# Minibinder mutations against an XRE-family HTH domain

The target is a DNA-binding transcriptional regulator, an XRE-family HTH domain from Oceanospirillaceae.

Target sequence: MGMSISVSEKIRAIRDSEGMGRKAFADKLGISQRTLESIENKGTDPSSSILKAICKGYPAYTFWLTLDTVNPEIGQISPELKETASEYGKTGTDTE

Starting minibinder sequence: DAESLLSALEEIVEDFFEKERADTLDDDEIKEVRKLLRLIRKLKEAGKDKELREKLEKKVIELLEKVIAKIAKKKKKKKKKKD

Folding the sequences together gives this model.
């Protein structure tokens, strides 16, 4: 089994991958910015309603967040997978 | 925690099923979605039985992927028909 990051770390990764600040992310999802800060900074376990809100606002991460799996053929991705695809589409680096 | 993750997934599937049931899903797909919901609920209730949890989690993932792929394929065909 590969290494799995915490749910709190996954939430931060989704927000960072989408290029959003905490306030904008919270406002879009209809959740409290204070709650989001507690989840990301203190590792507070998010409630099911918080998790549902994130998945409804960013449906492509639903499998990764809830089941720790991806399936790009049906549009289910992770922030790492999205970042790798974006990096590949730019002018290459010296890394192969 | 695991229960919160599975409850969120269950609610998402329920919401999707309610929106899609009458217009998109055939009888076999309705049965598959109902089975998916039963599996998620069983996984939430599995407790400390690690072997049962692993078996149910695998079944949930497989069925969820199958249902989503079928619905996505149907929506593609529907769009072509409207040409």

Both the complexes and the binding outcomes described here were computed from models of target and binder together; none was measured.

Round 1. The mutations L5I/E11R were predicted to weaken binding to the target by a wide margin, compared with the reference (the best design so far, here the starting binder). Both positions are in the binder's helix 1. L5 had packed against the target's V7, L51 and T66, while E11 had lain along the target's K52 and formed a salt bridge with it. In the variant, the model could not place either new side chain reliably. A likely reason is charge: arginine at position 11 puts a positive group where the target already has one, at K52. L5I is a much milder change, but the two were not tested apart. The reference stayed as it was.

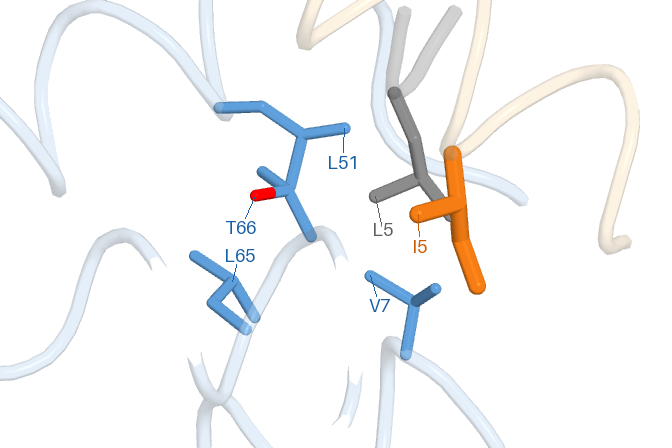
Close-up of L5I with target residues V7, L51, L65 and T66; the old side chain is gray, the new one orange and the target blue. Dashes in these pictures mark polar contacts in a single prediction; the text counts only contacts that most of the models share.

Round 2. The short version for E11I/E57D: likely much worse binding. E11, in helix 1, again gave up its salt bridge with the target's K52, this time to an uncharged, greasy isoleucine. E57, in helix 3, had only grazed the target's L67, and aspartate is a shorter side chain with the same charge. Neither new residue settled into a dependable position. Isoleucine cannot pair with a lysine, which may be part of the trouble, though the pair of mutations was judged only as a whole. The reference was kept.

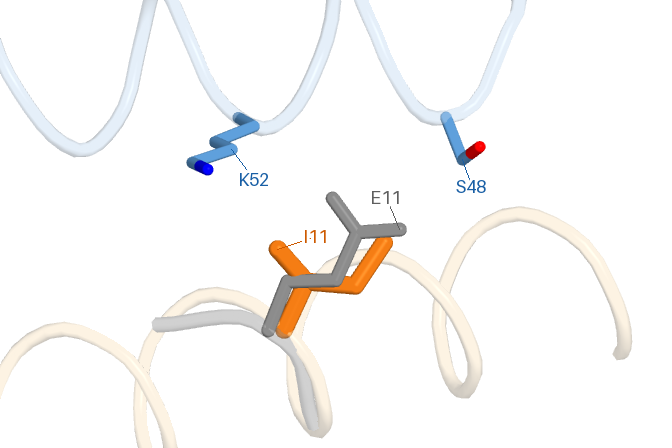
Close-up of E11I with target residues S48 and K52.

Round 3. By the model's reckoning, the I61V/E65S variant was a stronger binder than the reference. Both residues are in helix 3. V61, slightly smaller than isoleucine, still packed on the target's L67 and T69. E65 had rested against the target's F63 and I74; S65 gave up that packing and made a hydrogen bond to the target's N71. Elsewhere, the binder's D1 no longer sat close to the target's D45, a pairing of two negative charges. The small polar serine may suit N71 better than glutamate did, but the gain belongs to the pair. Both mutations were carried forward into a new reference.

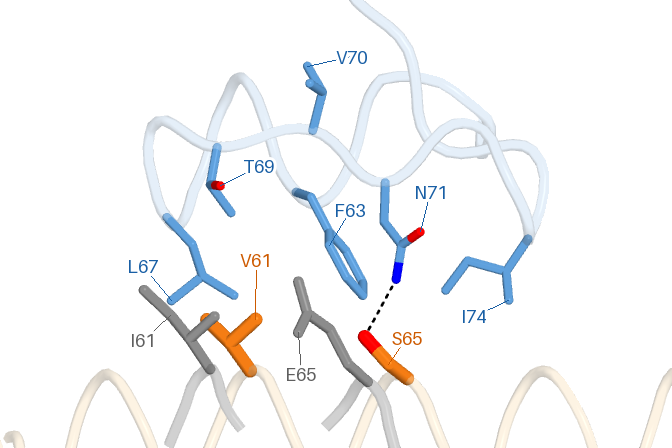
Close-up of I61V and E65S with target residues F63, L67, T69, V70, N71 and I74.

Round 4. For S4G/D15E/I68Q/A69S, the predicted change in binding was a decrease, and a large one. S4 and D15 are in helix 1, I68 and A69 in helix 3. D15 had formed salt bridges with the target's K52 and K56; E15, longer but equally charged, kept only the one with K56. Q68 still packed on the target's F63 and I74, as I68 had, while positions 4 and 69 made only glancing contact before and after. The binder's A8 also lost its packing on S48, and I12 its packing on K52. The missing K52 salt bridge probably hurt, but four mutations at once leave the blame shared. None was kept.

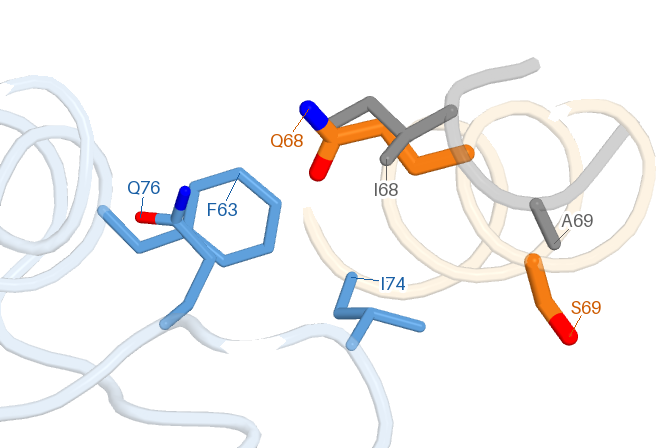
Close-up of I68Q and A69S with target residues F63, I74 and Q76.

Round 5. Upon E57K/A72Q, the complex with the target was predicted to form more readily. Both positions are in helix 3, and neither had a steady contact with the target beforehand. K57's side chain now made a hydrogen bond to the backbone of L67 and packed on that residue; Q72 did the same at I74. The binder's L5 also reached L65, although D1 came back close to D45. The likely reason is that two longer, polar side chains put idle positions to work. Both mutations joined the reference, with their separate shares unknown.

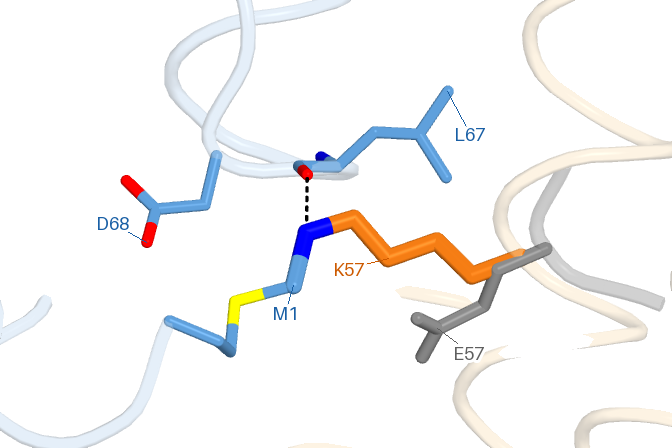
Close-up of E57K with target residues M1, L67 and D68.

Round 6. The mutations A8Y/E11K/D15E/V60H were predicted to weaken binding to the target severely. The first three are in helix 1, the last in helix 3. In the reference, A8 packed on the target's S48, L51 and K52; E11 and D15 formed salt bridges with K52, D15 also with K56; and V60 packed on L67. None of the four replacements found a trustworthy position. E11K sets lysine against lysine, and A8Y puts a bulky ring where a very small side chain had fitted, so either could plausibly have disrupted the interface. The round cannot separate them, and the reference did not change.

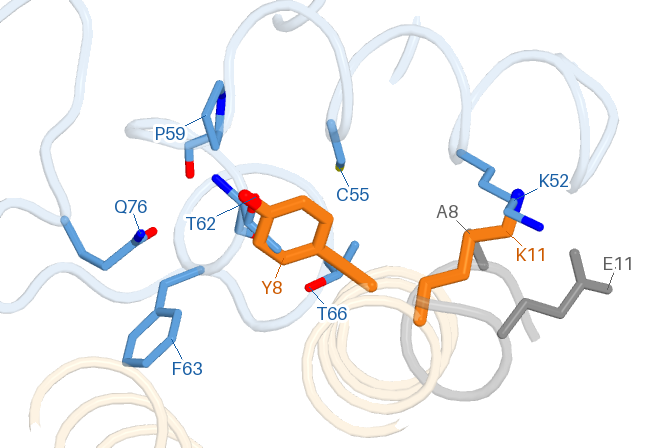
Close-up of A8Y and E11K, with the variant laid onto the reference's pose, and target residues K52, C55, P59, T62, F63, T66 and Q76.

Round 7. In brief, S4A/L5P meant likely better binding. Both positions are near the start of helix 1. A4 brushed the target's P46, S47, S48 and L51 just as S4 had. P5 kept its packing on L51 and T66 but let go of V7 and L65. Further along, the binder's E11 gained a hydrogen bond to S48, while Q72 stopped packing on I74. With more packing lost than gained, these contacts do not really explain the improvement. Both mutations were carried forward.

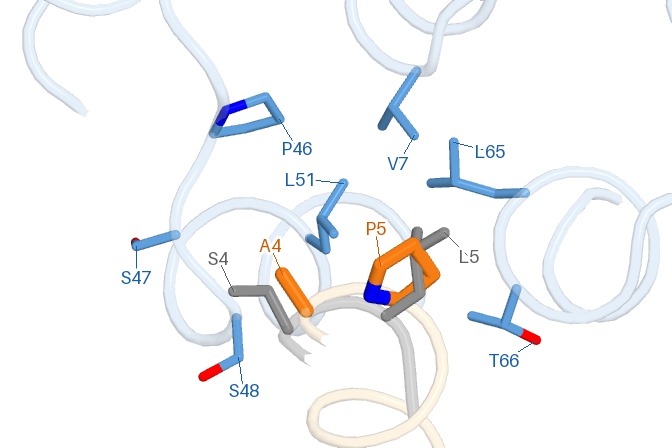
Close-up of S4A and L5P with target residues V7, P46, S47, S48, L51, L65 and T66.

Round 8. By the model's reckoning, the L9H/K57Y variant was a far weaker binder than the reference. L9, in helix 1, had packed on the target's T66 and L67; K57, in helix 3, had held the backbone of L67 through its side-chain hydrogen bond. Neither the histidine nor the tyrosine could be positioned with any certainty. Histidine is more polar than leucine and may fit poorly beside L67, but K57 changed at the same time. The reference stood.

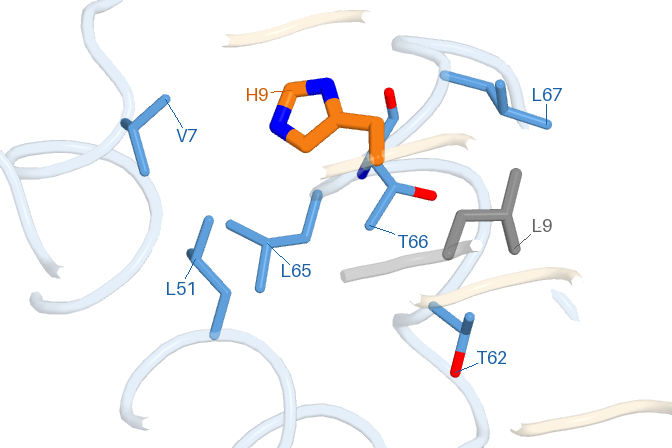
Close-up of L9H with target residues V7, L51, T62, L65, T66 and L67.

Round 9. For L9H/K57N, the model again returned a decrease in predicted binding, and a large one. L9H was the same as before, now with a shorter polar residue at position 57 instead of an aromatic one. The packing of L9 on T66 and L67 and K57's hydrogen bond to the L67 backbone were both left without a reliable replacement. The polarity of histidine remains a reasonable suspect, yet K57 was altered in both rounds, so the two positions are still not separated. Neither mutation was adopted.

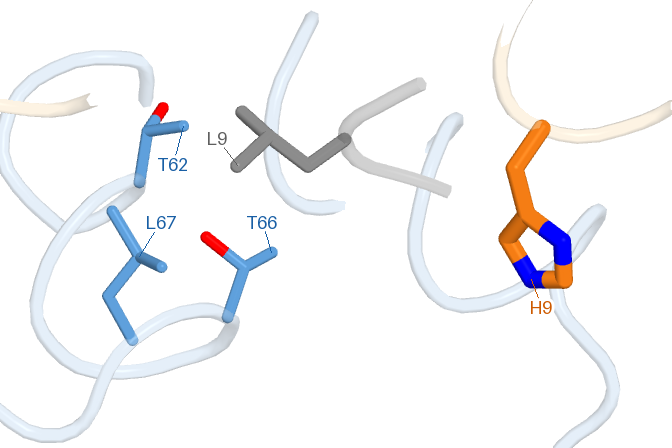
Close-up of L9H, with the variant laid onto the reference's pose, and target residues T62, T66 and L67.

Round 10. Upon P5K/L64F, the complex with the target was predicted to form less readily, a plain loss rather than a drastic one. In helix 1, P5 had packed on the target's L51 and T66. K5 packed on V7 and T66 instead and formed a salt bridge with D68, but it also came close to the target's K10, another positive charge. In helix 3, F64 packed on F63 just as L64 had. The binder's E11 lost its hydrogen bond to S48. Repulsion from K10 may have offset the new salt bridge, though L64F could have contributed. The reference was unchanged.

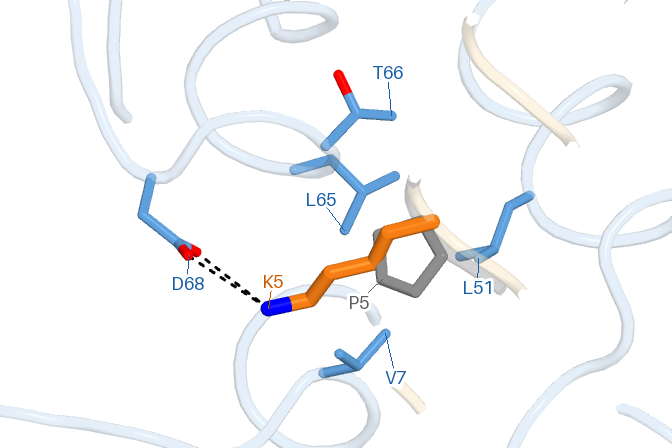
Close-up of P5K with target residues V7, L51, L65, T66 and D68.

Round 11. The mutations D1S/A69K/I71V/D83Q were predicted to strengthen binding to the target. D1, in the loop before helix 1, had sat near the target's D45, like charge against like; S1 touched D45 only lightly and without a charge. In helix 3, A69 had merely grazed I74, whereas K69 packed on E73 and I74 and formed a salt bridge with E73. Positions 71, in helix 3, and 83, in the final loop, had no steady contact before or after. E11 traded its hydrogen bond to S48 for a salt bridge with K52. Better-matched charges at both ends of the interface probably helped, though no single mutation was isolated. All four entered the reference.

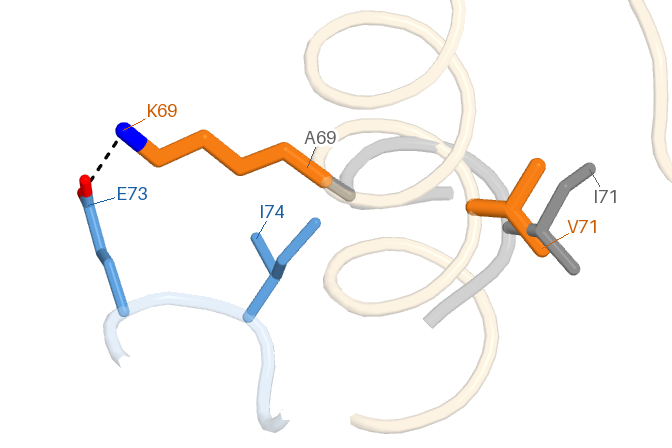
Close-up of A69K and I71V with target residues E73 and I74.

Round 12. The short version for S7T/E18K: likely no real change. Both are in helix 1. S7 had grazed the target's S48, and T7, one methyl group larger, packed on it. Position 18 made no steady contact either way, even with its charge reversed. The extra contact at S48 was probably too small to matter. The reference was retained.

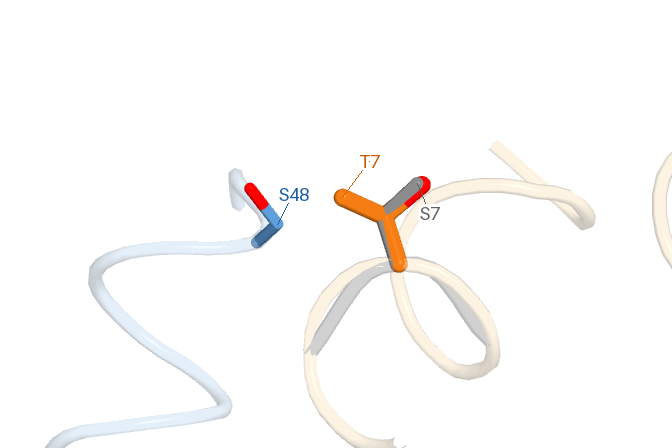
Close-up of S7T with target residue S48.

Round 13. By the model's reckoning, the K19E/K58A variant was about as good a binder as the reference. K19, in helix 1, had no steady contact, and E19 came only within light touch of the target's K56. K58, in helix 3, was away from the target both before and after. Opposite charges at 19 and K56 could in principle attract, but so faint a contact would be expected to add little. Neither mutation was carried forward.

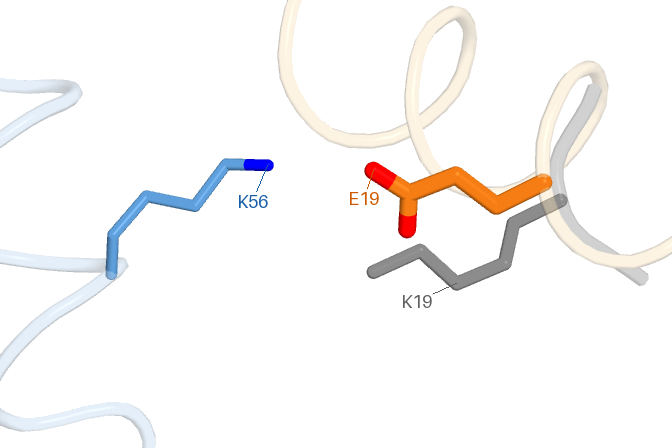
Close-up of K19E with target residue K56.

Round 14. For A8M/D15E, the predicted change in binding was a steep decrease. Both are in helix 1. A8 had packed on the target's S48, L51 and K52; M8 reached L51, K52, C55 and T66 but left S48. E15 kept the salt bridge with K52 and lost the one with K56. The neighboring E11 and I12 no longer packed on K52, while K57 gained packing on L67. The larger methionine may have crowded its neighbors, but D15E came with it, so the cause stays open. The reference remained in place.

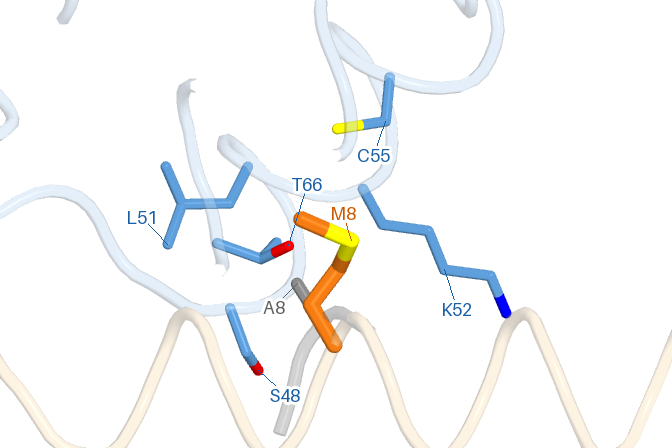
Close-up of A8M with target residues S48, L51, K52, C55 and T66.

Round 15. Upon S1Y/P5W/D15I/S65M, the complex with the target was predicted to form far less readily. S1 had barely met D45, P5 had packed on L51 and T66, D15 had formed salt bridges with K52 and K56, and S65 had made a hydrogen bond to N71. The model gave no dependable placement for any of the four replacements. Isoleucine at position 15 cannot pair with the two lysines, a probable part of the loss, but the other three changes were also substantial. All four were set aside.

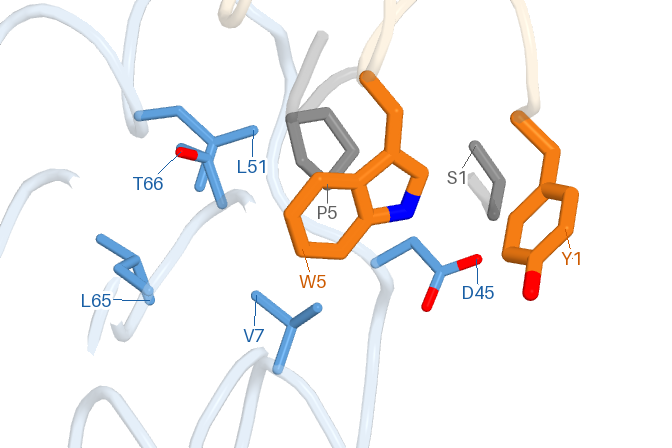
Close-up of S1Y and P5W with target residues V7, D45, L51, L65 and T66.

Round 16. The mutations K19E/D28Q were predicted to leave binding to the target essentially unchanged. K19 is in helix 1 and D28 in helix 2, and neither the old nor the new side chains had a steady contact with the target. Changes of charge this far from the interface would be expected to matter little. The reference therefore stood as it was.

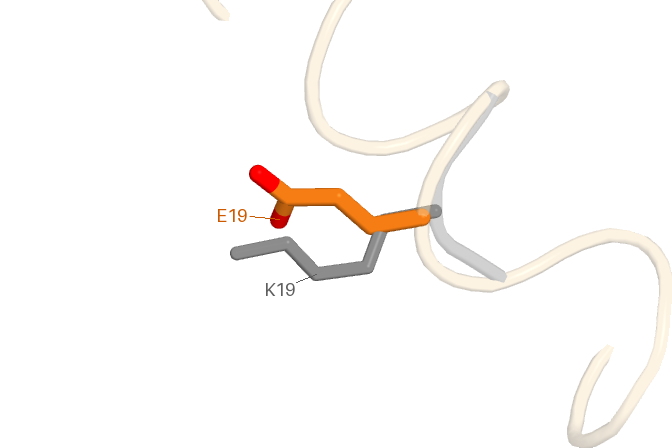
Close-up of K19E, with no target residue near enough to be drawn.

The best design overall was thus the one reached in round 11, predicted to bind far better than the starting binder. It carries D1S, S4A, L5P, E57K, I61V, E65S, A69K, I71V, A72Q and D83Q.

Final minibinder sequence: SAEAPLSALEEIVEDFFEKERADTLDDDEIKEVRKLLRLIRKLKEAGKDKELREKLKKKVVELLSKVIKKVQKKKKKKKKKKQ

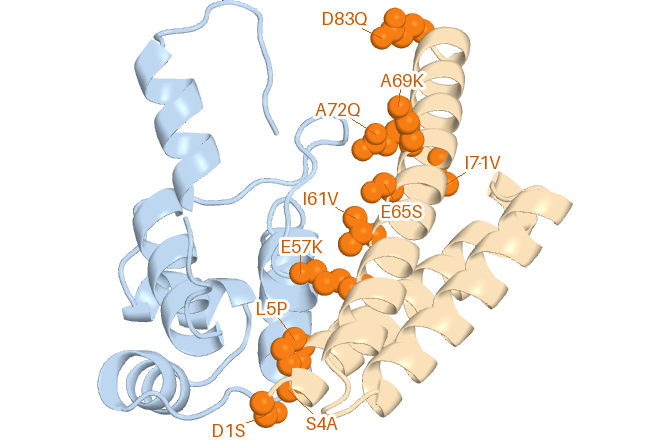
The whole final complex, with the target pale blue, the binder pale orange and the side chains that differ from the start shown as orange spheres.

What this target wants from a binder

The predictions favor a binder that meets the target with two helices. In helix 1, acidic residues at 11 and 15 answer the target's K52 and K56. Every replacement tried at either position fell in a losing round, including glutamate for D15, though always alongside other mutations. Between them, position 8 seems to want a small side chain: tyrosine and methionine both appeared in large predicted losses, each together with D15E. Leucine at 9 and isoleucine at 12 supply greasy packing; histidine at 9 appeared in two predicted losses, but never alone. Proline at 5 came in with a predicted gain, while isoleucine, lysine and tryptophan there came with losses.

In helix 3, V60, V61, L64 and I68 offer greasy surface to L67, T69, F63 and I74. Around them, polar side chains appear useful: lysine at 57 for the L67 backbone, serine at 65 for N71, lysine at 69 for E73 and glutamine at 72 for the I74 backbone. Each arrived with partners, so its own share is uncertain.

The predictions advise against positive charge facing K52 or K10, negative charge beside D45, and bulk at position 8. Positions 7, 18, 19, 28 and 58 look tolerant of the changes tried: mutations there left predicted binding about the same, so they are better places to adjust other properties than to look for a predicted gain in binding.